The target was acyl-[acyl-carrier-protein]--UDP-N-acetylglucosamine O-acyltransferase.

Target sequence: MMLTTKGRYAVMAILEMASKSSTEPVTLNEMSVKQNISLNYLEQIFSKLKKADLVKAIRGSKGGYILIGNLEEIKISDIMDAVNENFIMTTCYKKSVKTCVPDTIKCNSHKLWQGLGKHIRDYFENISIKDALNSNLNI

Starting minibinder sequence: SASREALEHILDEWAKNDPFYQRKGRGERLKRAFQERGPEAALREQEAFGAEVTDAERSEYLFNRALFPAIVRGLFN

This is the structural model for those sequences.
């Protein structure tokens, strides 16, 4: 059980870019090889990241993507929102939003998982990319 | 407790299905630390994976390093 693959890969990609020089573009092919994520899937993710103004494309033979903004101000939740991450932690049925209906119909374990998802989102609203890179998390 | 069962379930799923936690038995090591010594020991075990991750694993580790404490705090306050 995990958060959506899209959210995880988006955060991993941003963390990889943030660990490098802010002035050196990173190609999707480079990232695909390093992180073992399909190029097609990275293209979908970066289209959304670009639309959310978290990255910008640099054209030309030495082009790629660079991060936009201050690493101390970009929160993990911002990245997950950009790719439409849903913090659903259900393990009982399907791993889709459609199977996780409100607690008025489901068992008490559904309420626990829903509450955990909200907690994780609230937590990631306060963890910047800089915080994640430093592994210095206030818990 | 429900929180204990939930965390064990998450760790089982990671050990079976998450590539980072499948490698080097990390999921089972984390589950064992939790079961035998509790949530604080599990937090330390997960953090300690940082000493063994490869360059290719670094971004996976950093994400998991942020996520796991959030889960533990959400389940155990």

The structures and binding outcomes described here were all computed, with no experimental measurements behind them.

The first trial introduced R73Q into helix 4 of the binder, where Arg73 lay against the target's Ile139. With this mutation, predicted binding was essentially unaffected. Gln73 left Ile139 to rest against the target's His119 and form a hydrogen bond with it, so one interaction may simply have compensated for the other. The starting design remained the parent sequence, the best design so far and the basis for the next mutation.

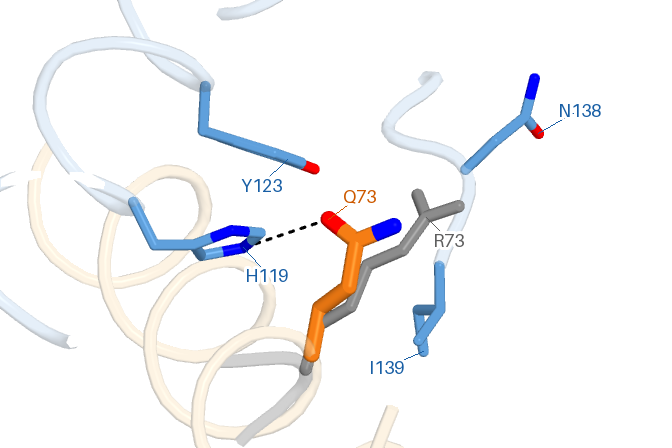
R73Q, with the old side chain in gray, the new one in orange, and target residues His119, Tyr123, Asn138 and Ile139 in blue. Here and below, any dashes link polar atoms that lie close in one sampled model; the text goes by what most predictions agree on, which may be fewer bonds.

The second trial made E60A in helix 4, replacing a glutamate that touched the target's Met12. All told, the E60A variant was predicted to bind more strongly. Ala60 kept that contact, while the binder's Arg65 left target Leu137 and hydrogen-bonded to the backbone of target Ala132. A methyl group plausibly suited the nonpolar methionine better than a carboxylate, which is costly to withdraw from water. E60A entered the parent sequence.

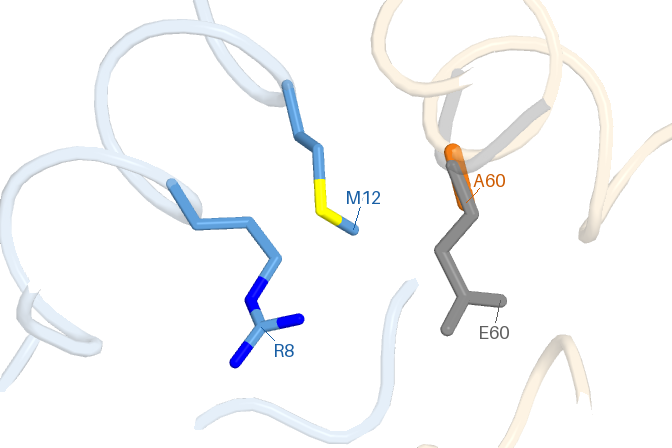
E60A beside the target's Arg8 and Met12.

The third trial, A6L+I10L, changed two helix 1 residues that both leaned on the target's Trp113. Per the model, the pair probably impaired recognition severely. Leu6 touched target Leu112 as well as Trp113, whereas Leu10 traded Trp113 for target Met1. The two leucines may have fitted poorly around the tryptophan ring, although this trial could not separate their effects. Neither was kept.

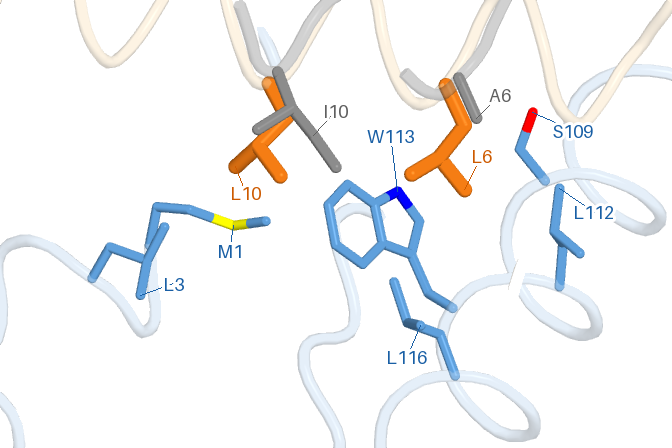
A6L+I10L among target residues including Met1, Leu112 and Trp113.

In the fourth trial, P69Q replaced a helix 4 proline that contacted the target's Ile139. Computed binding stayed about the same. Gln69 met target Leu137 instead, and the binder's Arg73 gained contact with target Tyr123. Removing a proline often helps a helix by restoring a backbone hydrogen bond donor, but no net benefit appeared here, and the parent sequence stood.

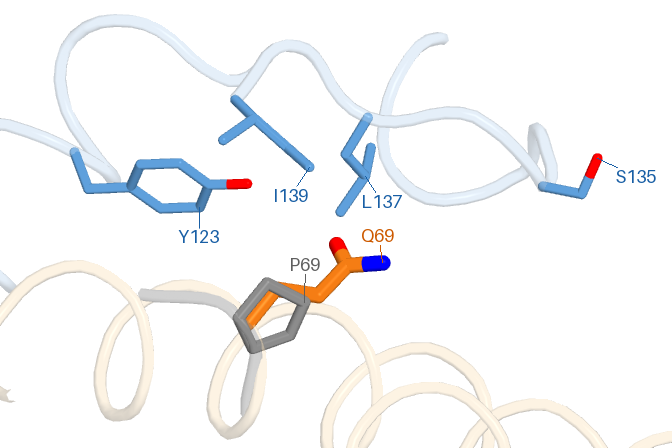
P69Q near the target's Tyr123, Leu137 and Ile139.

The fifth trial took I10L alone, altering the isoleucine that rested on target Trp113. Overall, this variant was expected to bind more weakly. Leu10 retained Trp113 and also reached target Met1, so no missing contact explained the decline. Isoleucine, which branches closer to the backbone, may have matched this surface more closely. The binder kept Ile10.

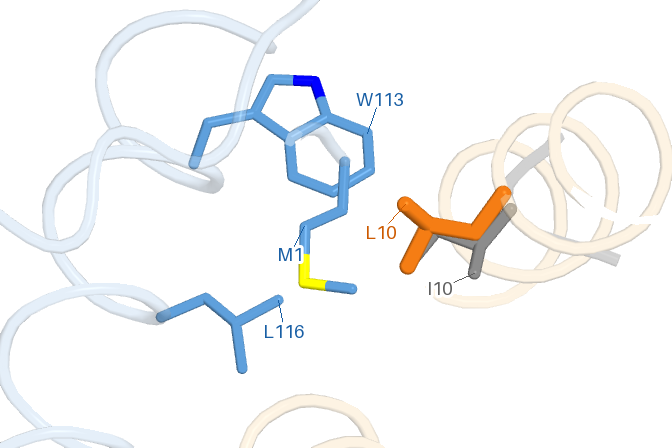
I10L with the target's Met1, Trp113 and Leu116.

The sixth trial applied R73Q to the parent sequence carrying E60A, in which Arg73 touched both His119 and Ile139 of the target. According to the model, the mutation probably enhanced recognition. Gln73 again gave up Ile139 and hydrogen-bonded to His119, a reasonable partner for a neutral amide. The same bond had brought no gain in the first trial, so its value may have depended on the surrounding sequence; the contacts did not reveal how. The parent sequence became E60A+R73Q.

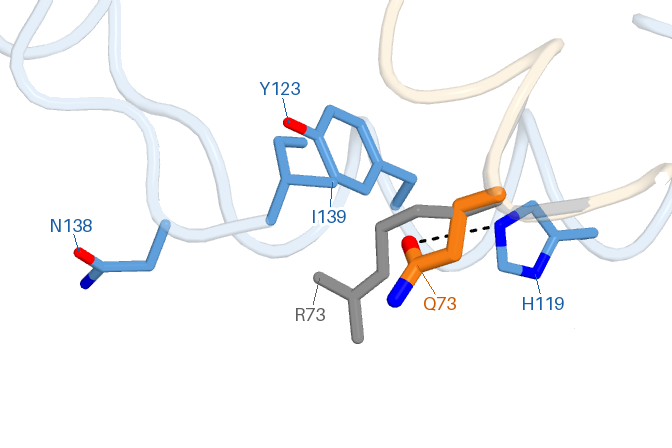
R73Q alongside target residues His119, Tyr123 and Ile139.

The seventh trial made P69V at the proline next to target Ile139. Here, modelled binding was little changed. Val69 held Ile139 and added target Tyr123, while the binder's Leu62, Arg65 and Ala70 gained contact with the target's Leu133, Leu137 and Ile120, respectively. However, binder His9 left target Thr91, and the backbone of binder Gly74 lost its hydrogen bond to target His119. Gains and losses apparently balanced, and the parent sequence was retained.

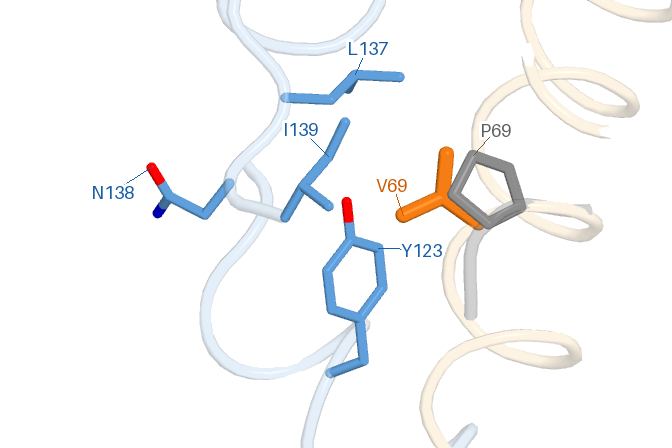
P69V beside the target's Tyr123, Leu137 and Ile139.

The eighth trial introduced A70W in helix 4. Ala70 sat against target Tyr123 and hydrogen-bonded through its backbone to target His119. On balance, the variant was predicted to bind far more weakly. Trp70 made additional hydrogen bonds to His119 and touched target Ile120, but the whole binder shifted. Its Asp55 lost a salt bridge to target Lys34, and its Ser59 parted from target Met12 and Gln35. The large ring probably displaced helix 4, at a cost that new contacts with target Arg8 and Tyr9 did not repay. A70W was discarded.

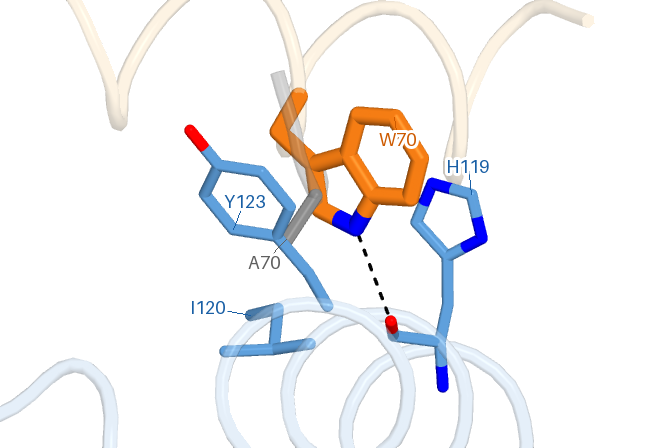
A70W with the target's His119, Ile120 and Tyr123.

The ninth trial, A70T, put threonine in place of the same alanine beside target His119 and Tyr123. The model indicated that this probably impaired recognition. Thr70 kept both partners and added target Ile120, yet the binder again moved, breaking its links to target Lys34, Gln35 and Thr91 while forming others near the target's N-terminus. Even a modest, branched side chain seemed too large for the site, and Ala70 stayed.

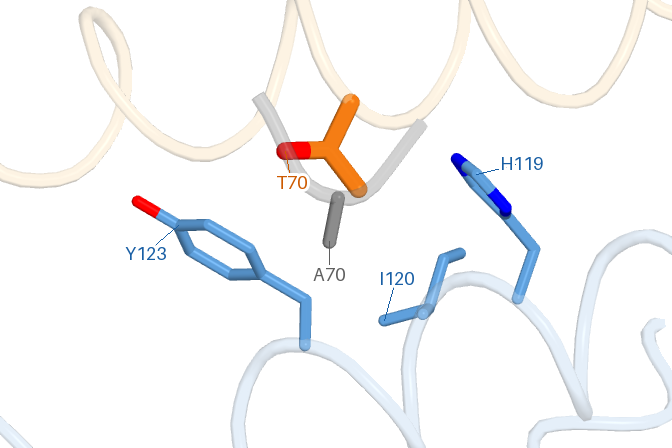
A70T near target residues His119, Ile120 and Tyr123.

The tenth trial made A70F, again at the alanine facing target His119 and Tyr123. In this case, predicted binding suffered greatly. Phe70 touched both residues and target Ile120, but the binder was repositioned, gaining contacts at target Thr5 and Tyr9 and losing others at Met12, Lys34 and Thr91. All three replacements had moved the binder, and the two aromatic ones cost most, which suggested a limit on size. The mutation was not adopted.

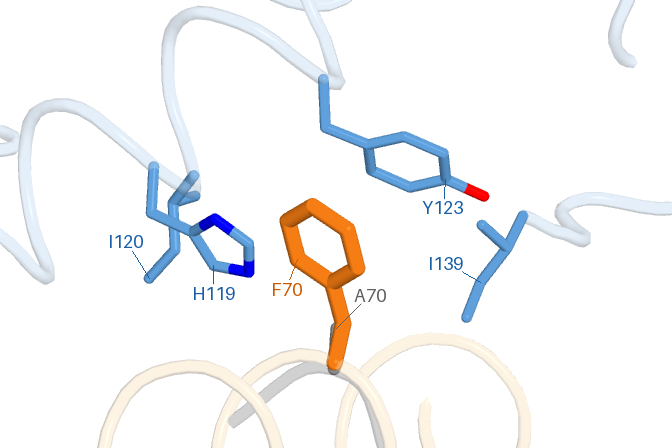
A70F, with the old binder laid onto the new pose, near target residues His119, Ile120, Tyr123 and Ile139.

The eleventh trial tested R65Y in helix 4. Arg65 lay against target Ser135 and formed hydrogen bonds to it and to the backbone of target Ala132. Taken as a whole, the variant bound more weakly in the calculations. Tyr65 contacted target Ser135 and Leu137 but made neither hydrogen bond. The flexible arginine, with its several donors, probably served these polar groups better than a rigid ring could, and it was retained.

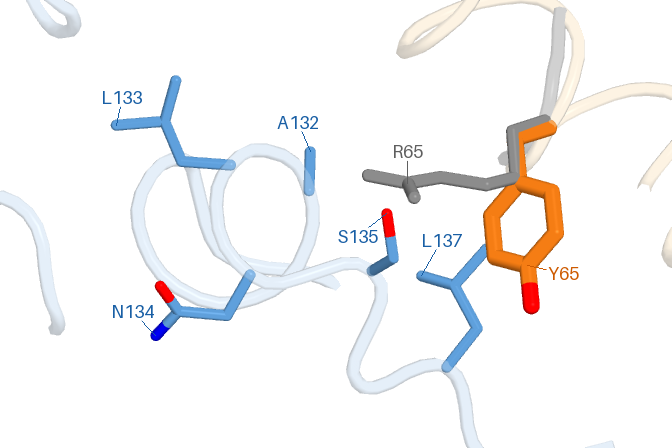
R65Y beside the target's Ala132, Ser135 and Leu137.

In the twelfth trial, L67V altered a helix 4 leucine nestled among the target's Leu3, Ile120 and Phe124. Per the model, recognition was probably much impaired. Val67 reached only Phe124, and the binder also lost the Asp55 salt bridge and the Gln73 hydrogen bond. Valine is shorter than leucine and less favorable in a helix, and it likely left this hydrophobic patch underfilled. Leu67 remained in the parent sequence.

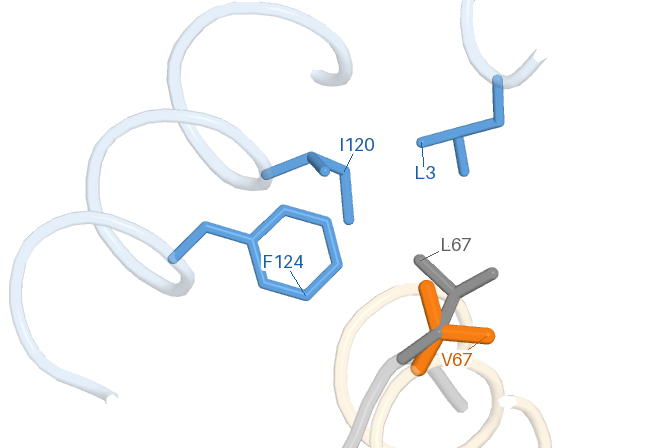
L67V with the target's Leu3, Ile120 and Phe124.

The thirteenth trial was A6E+A66V. Ala6 rested on target Trp113, while Ala66 in helix 4 only grazed target Ile76, Tyr123, Phe124 and Leu137. With this pair, computed binding suffered. Glu6 hydrogen-bonded to target Ser109 and Trp113, and Val66 settled against target Tyr123, Phe124, Ile127 and Ala132. Meanwhile, the binder's His9, Leu67 and Pro69 separated from target Thr91, Ile120 and Ile139, respectively. Added bulk may have disturbed neighboring contacts, but neither mutation could be singled out, and both were dropped.

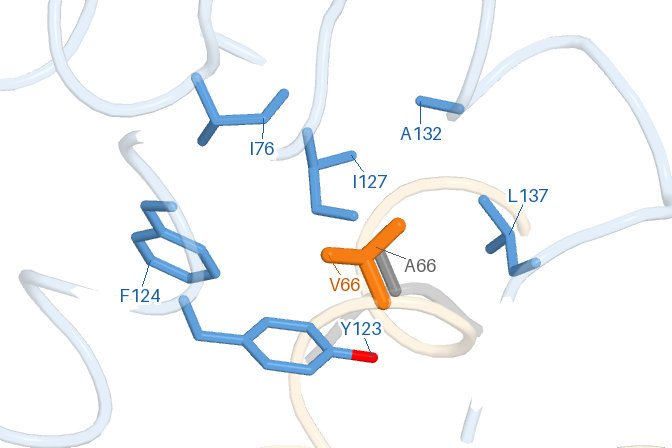
A66V among target residues including Tyr123, Phe124, Ile127 and Ala132.

The fourteenth trial made S3R+L67V. Ser3 in helix 1 brushed target Leu112, and Leu67 contacted target Leu3, Ile120 and Phe124. All told, the variant was expected to bind far more weakly. Arg3 stayed at the margin, Val67 lost Ile120, and the binder's Gln73 no longer hydrogen-bonded to target His119. L67V alone had been similarly damaging, so it was the likely cause, with no evident rescue by S3R. The pair was set aside.

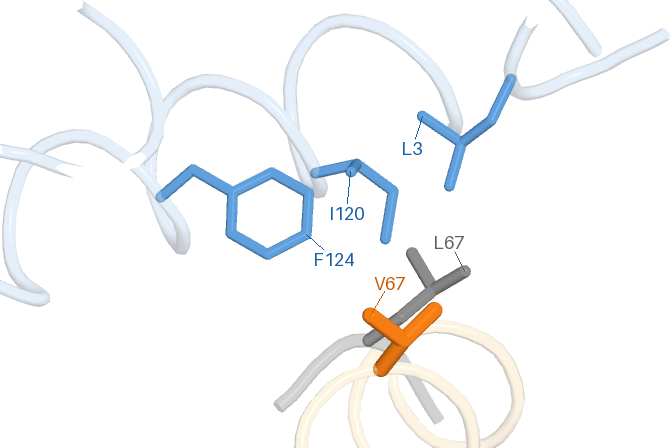
L67V near target residues Leu3, Ile120 and Phe124.

The fifteenth trial introduced A6F at the alanine adjoining target Trp113. By the model's estimate, this probably weakened recognition sharply. Phe6 spread across target Leu112, Trp113 and Leu116, but binder His9 left target Thr91 and binder Gln73 lost its hydrogen bond. Every variant with a larger residue at position 6 had fared worse, consistent with helix 1 needing a close approach, although only this one isolated the position. Ala6 was kept.

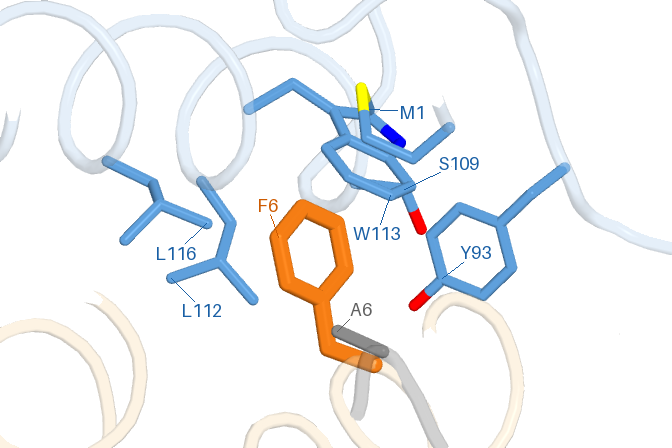
A6F with target residues including Leu112, Trp113 and Leu116.

The sixteenth trial, D55K, reversed the charge of the helix 4 aspartate that formed a salt bridge with target Lys34. With this change, predicted binding declined. Lys55 scarcely contacted Lys34, and binder His9 left target Thr91, although binder Leu62 gained target Leu133. Replacing an attractive pair with two positive charges was the simplest explanation. The parent sequence kept Asp55.

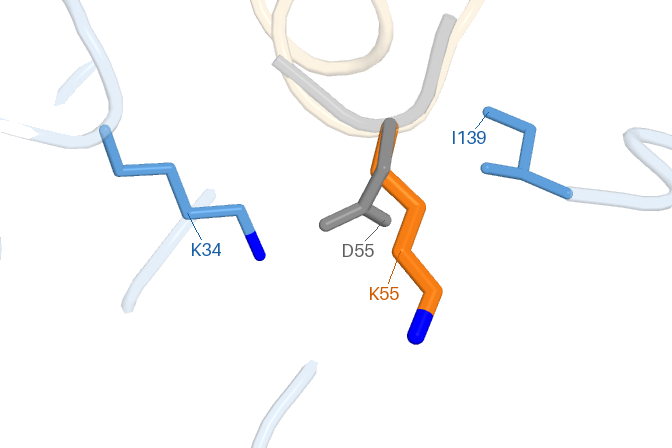
D55K with the target's Lys34 and Ile139.

The seventeenth trial made Y61W+P69V in helix 4. Tyr61 had no consistent contact with the target, and Pro69 touched target Ile139. Altogether, the variant was predicted to bind more strongly. Trp61 likewise found no stable partner, while Val69 lay against target Tyr123 and Leu137. The binder's Leu62, Arg65 and Ala70 gained the same contacts as in the seventh trial, and its Ala70 and Gly74 lost their backbone hydrogen bonds to target His119. Because P69V alone had been neutral, Trp61 presumably contributed, by itself or together with valine, in a way the contacts did not explain. Both mutations joined the parent sequence.

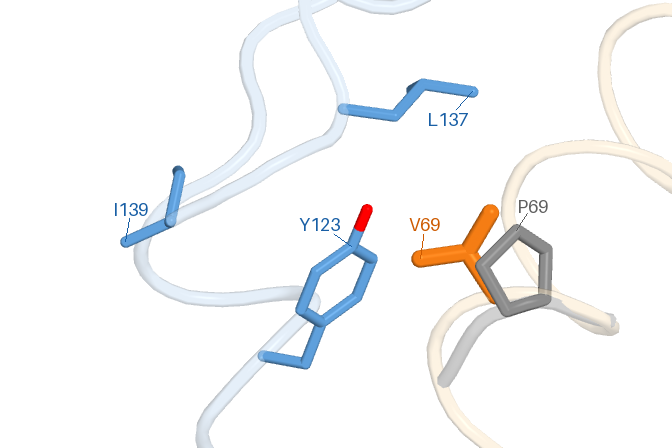
P69V near target residues Tyr123, Leu137 and Ile139.

The eighteenth trial tested A56S at a helix 4 alanine that only skimmed target Lys34 and Gln35. Per the model, the mutation probably left recognition intact. Ser56 engaged those residues just as lightly, suggesting that its hydroxyl found no useful partner. It was not carried forward.

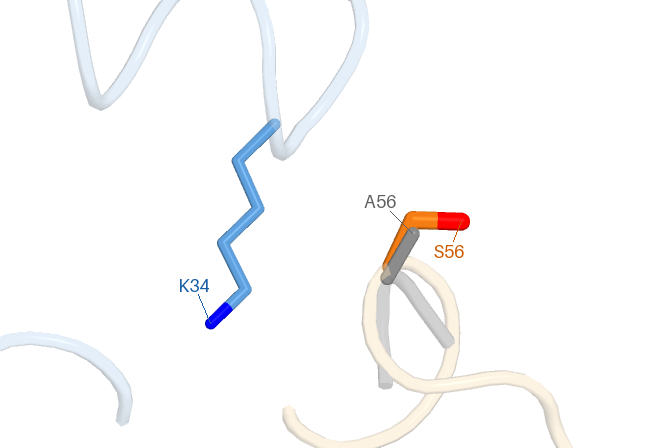
A56S beside the target's Lys34.

The best design overall was therefore E60A+Y61W+P69V+R73Q. It was predicted to bind far better than the starting design, and its interface was modelled with confidence.

Final sequence: SASREALEHILDEWAKNDPFYQRKGRGERLKRAFQERGPEAALREQEAFGAEVTDAERSAWLFNRALFVAIVQGLFN

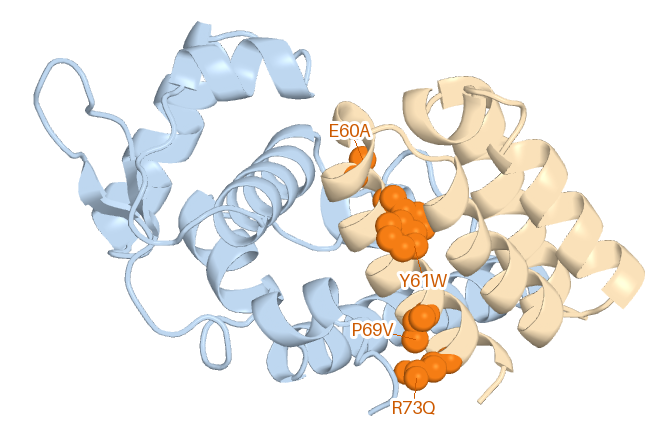
The whole final complex, with the target in pale blue, the binder in pale orange, and the side chains changed by E60A+Y61W+P69V+R73Q as orange spheres.

The predictions favored a binder whose helix 4 laid well-fitted hydrophobic side chains on the target. Binder Phe63, which was never varied, contacted target Leu3, Arg8, Val11, Met80 and Phe124, and position 67 needed the reach of leucine to span target Leu3, Ile120 and Phe124. On helix 1, isoleucine was preferred at position 10, against target Trp113. Alanine was favored at binder positions 6, 60 and 70, facing target Trp113, Met12 and Tyr123, respectively.

Around this core, the predictions favored matched polar partners: binder Asp55 for target Lys34, binder Arg65 for target Ala132 and Ser135, and, once E60A was present, binder Gln73 for target His119. Binder positions 56 and 69 tolerated the replacements tried, with Val69 showing a benefit only alongside Trp61. The changes to avoid were added bulk at positions 6 and 70, a shorter side chain at 67, charge reversal at 55 and loss of hydrogen bonding at 65. Extra contacts at one residue were a poor guide to predicted binding when they came at the expense of the fit elsewhere.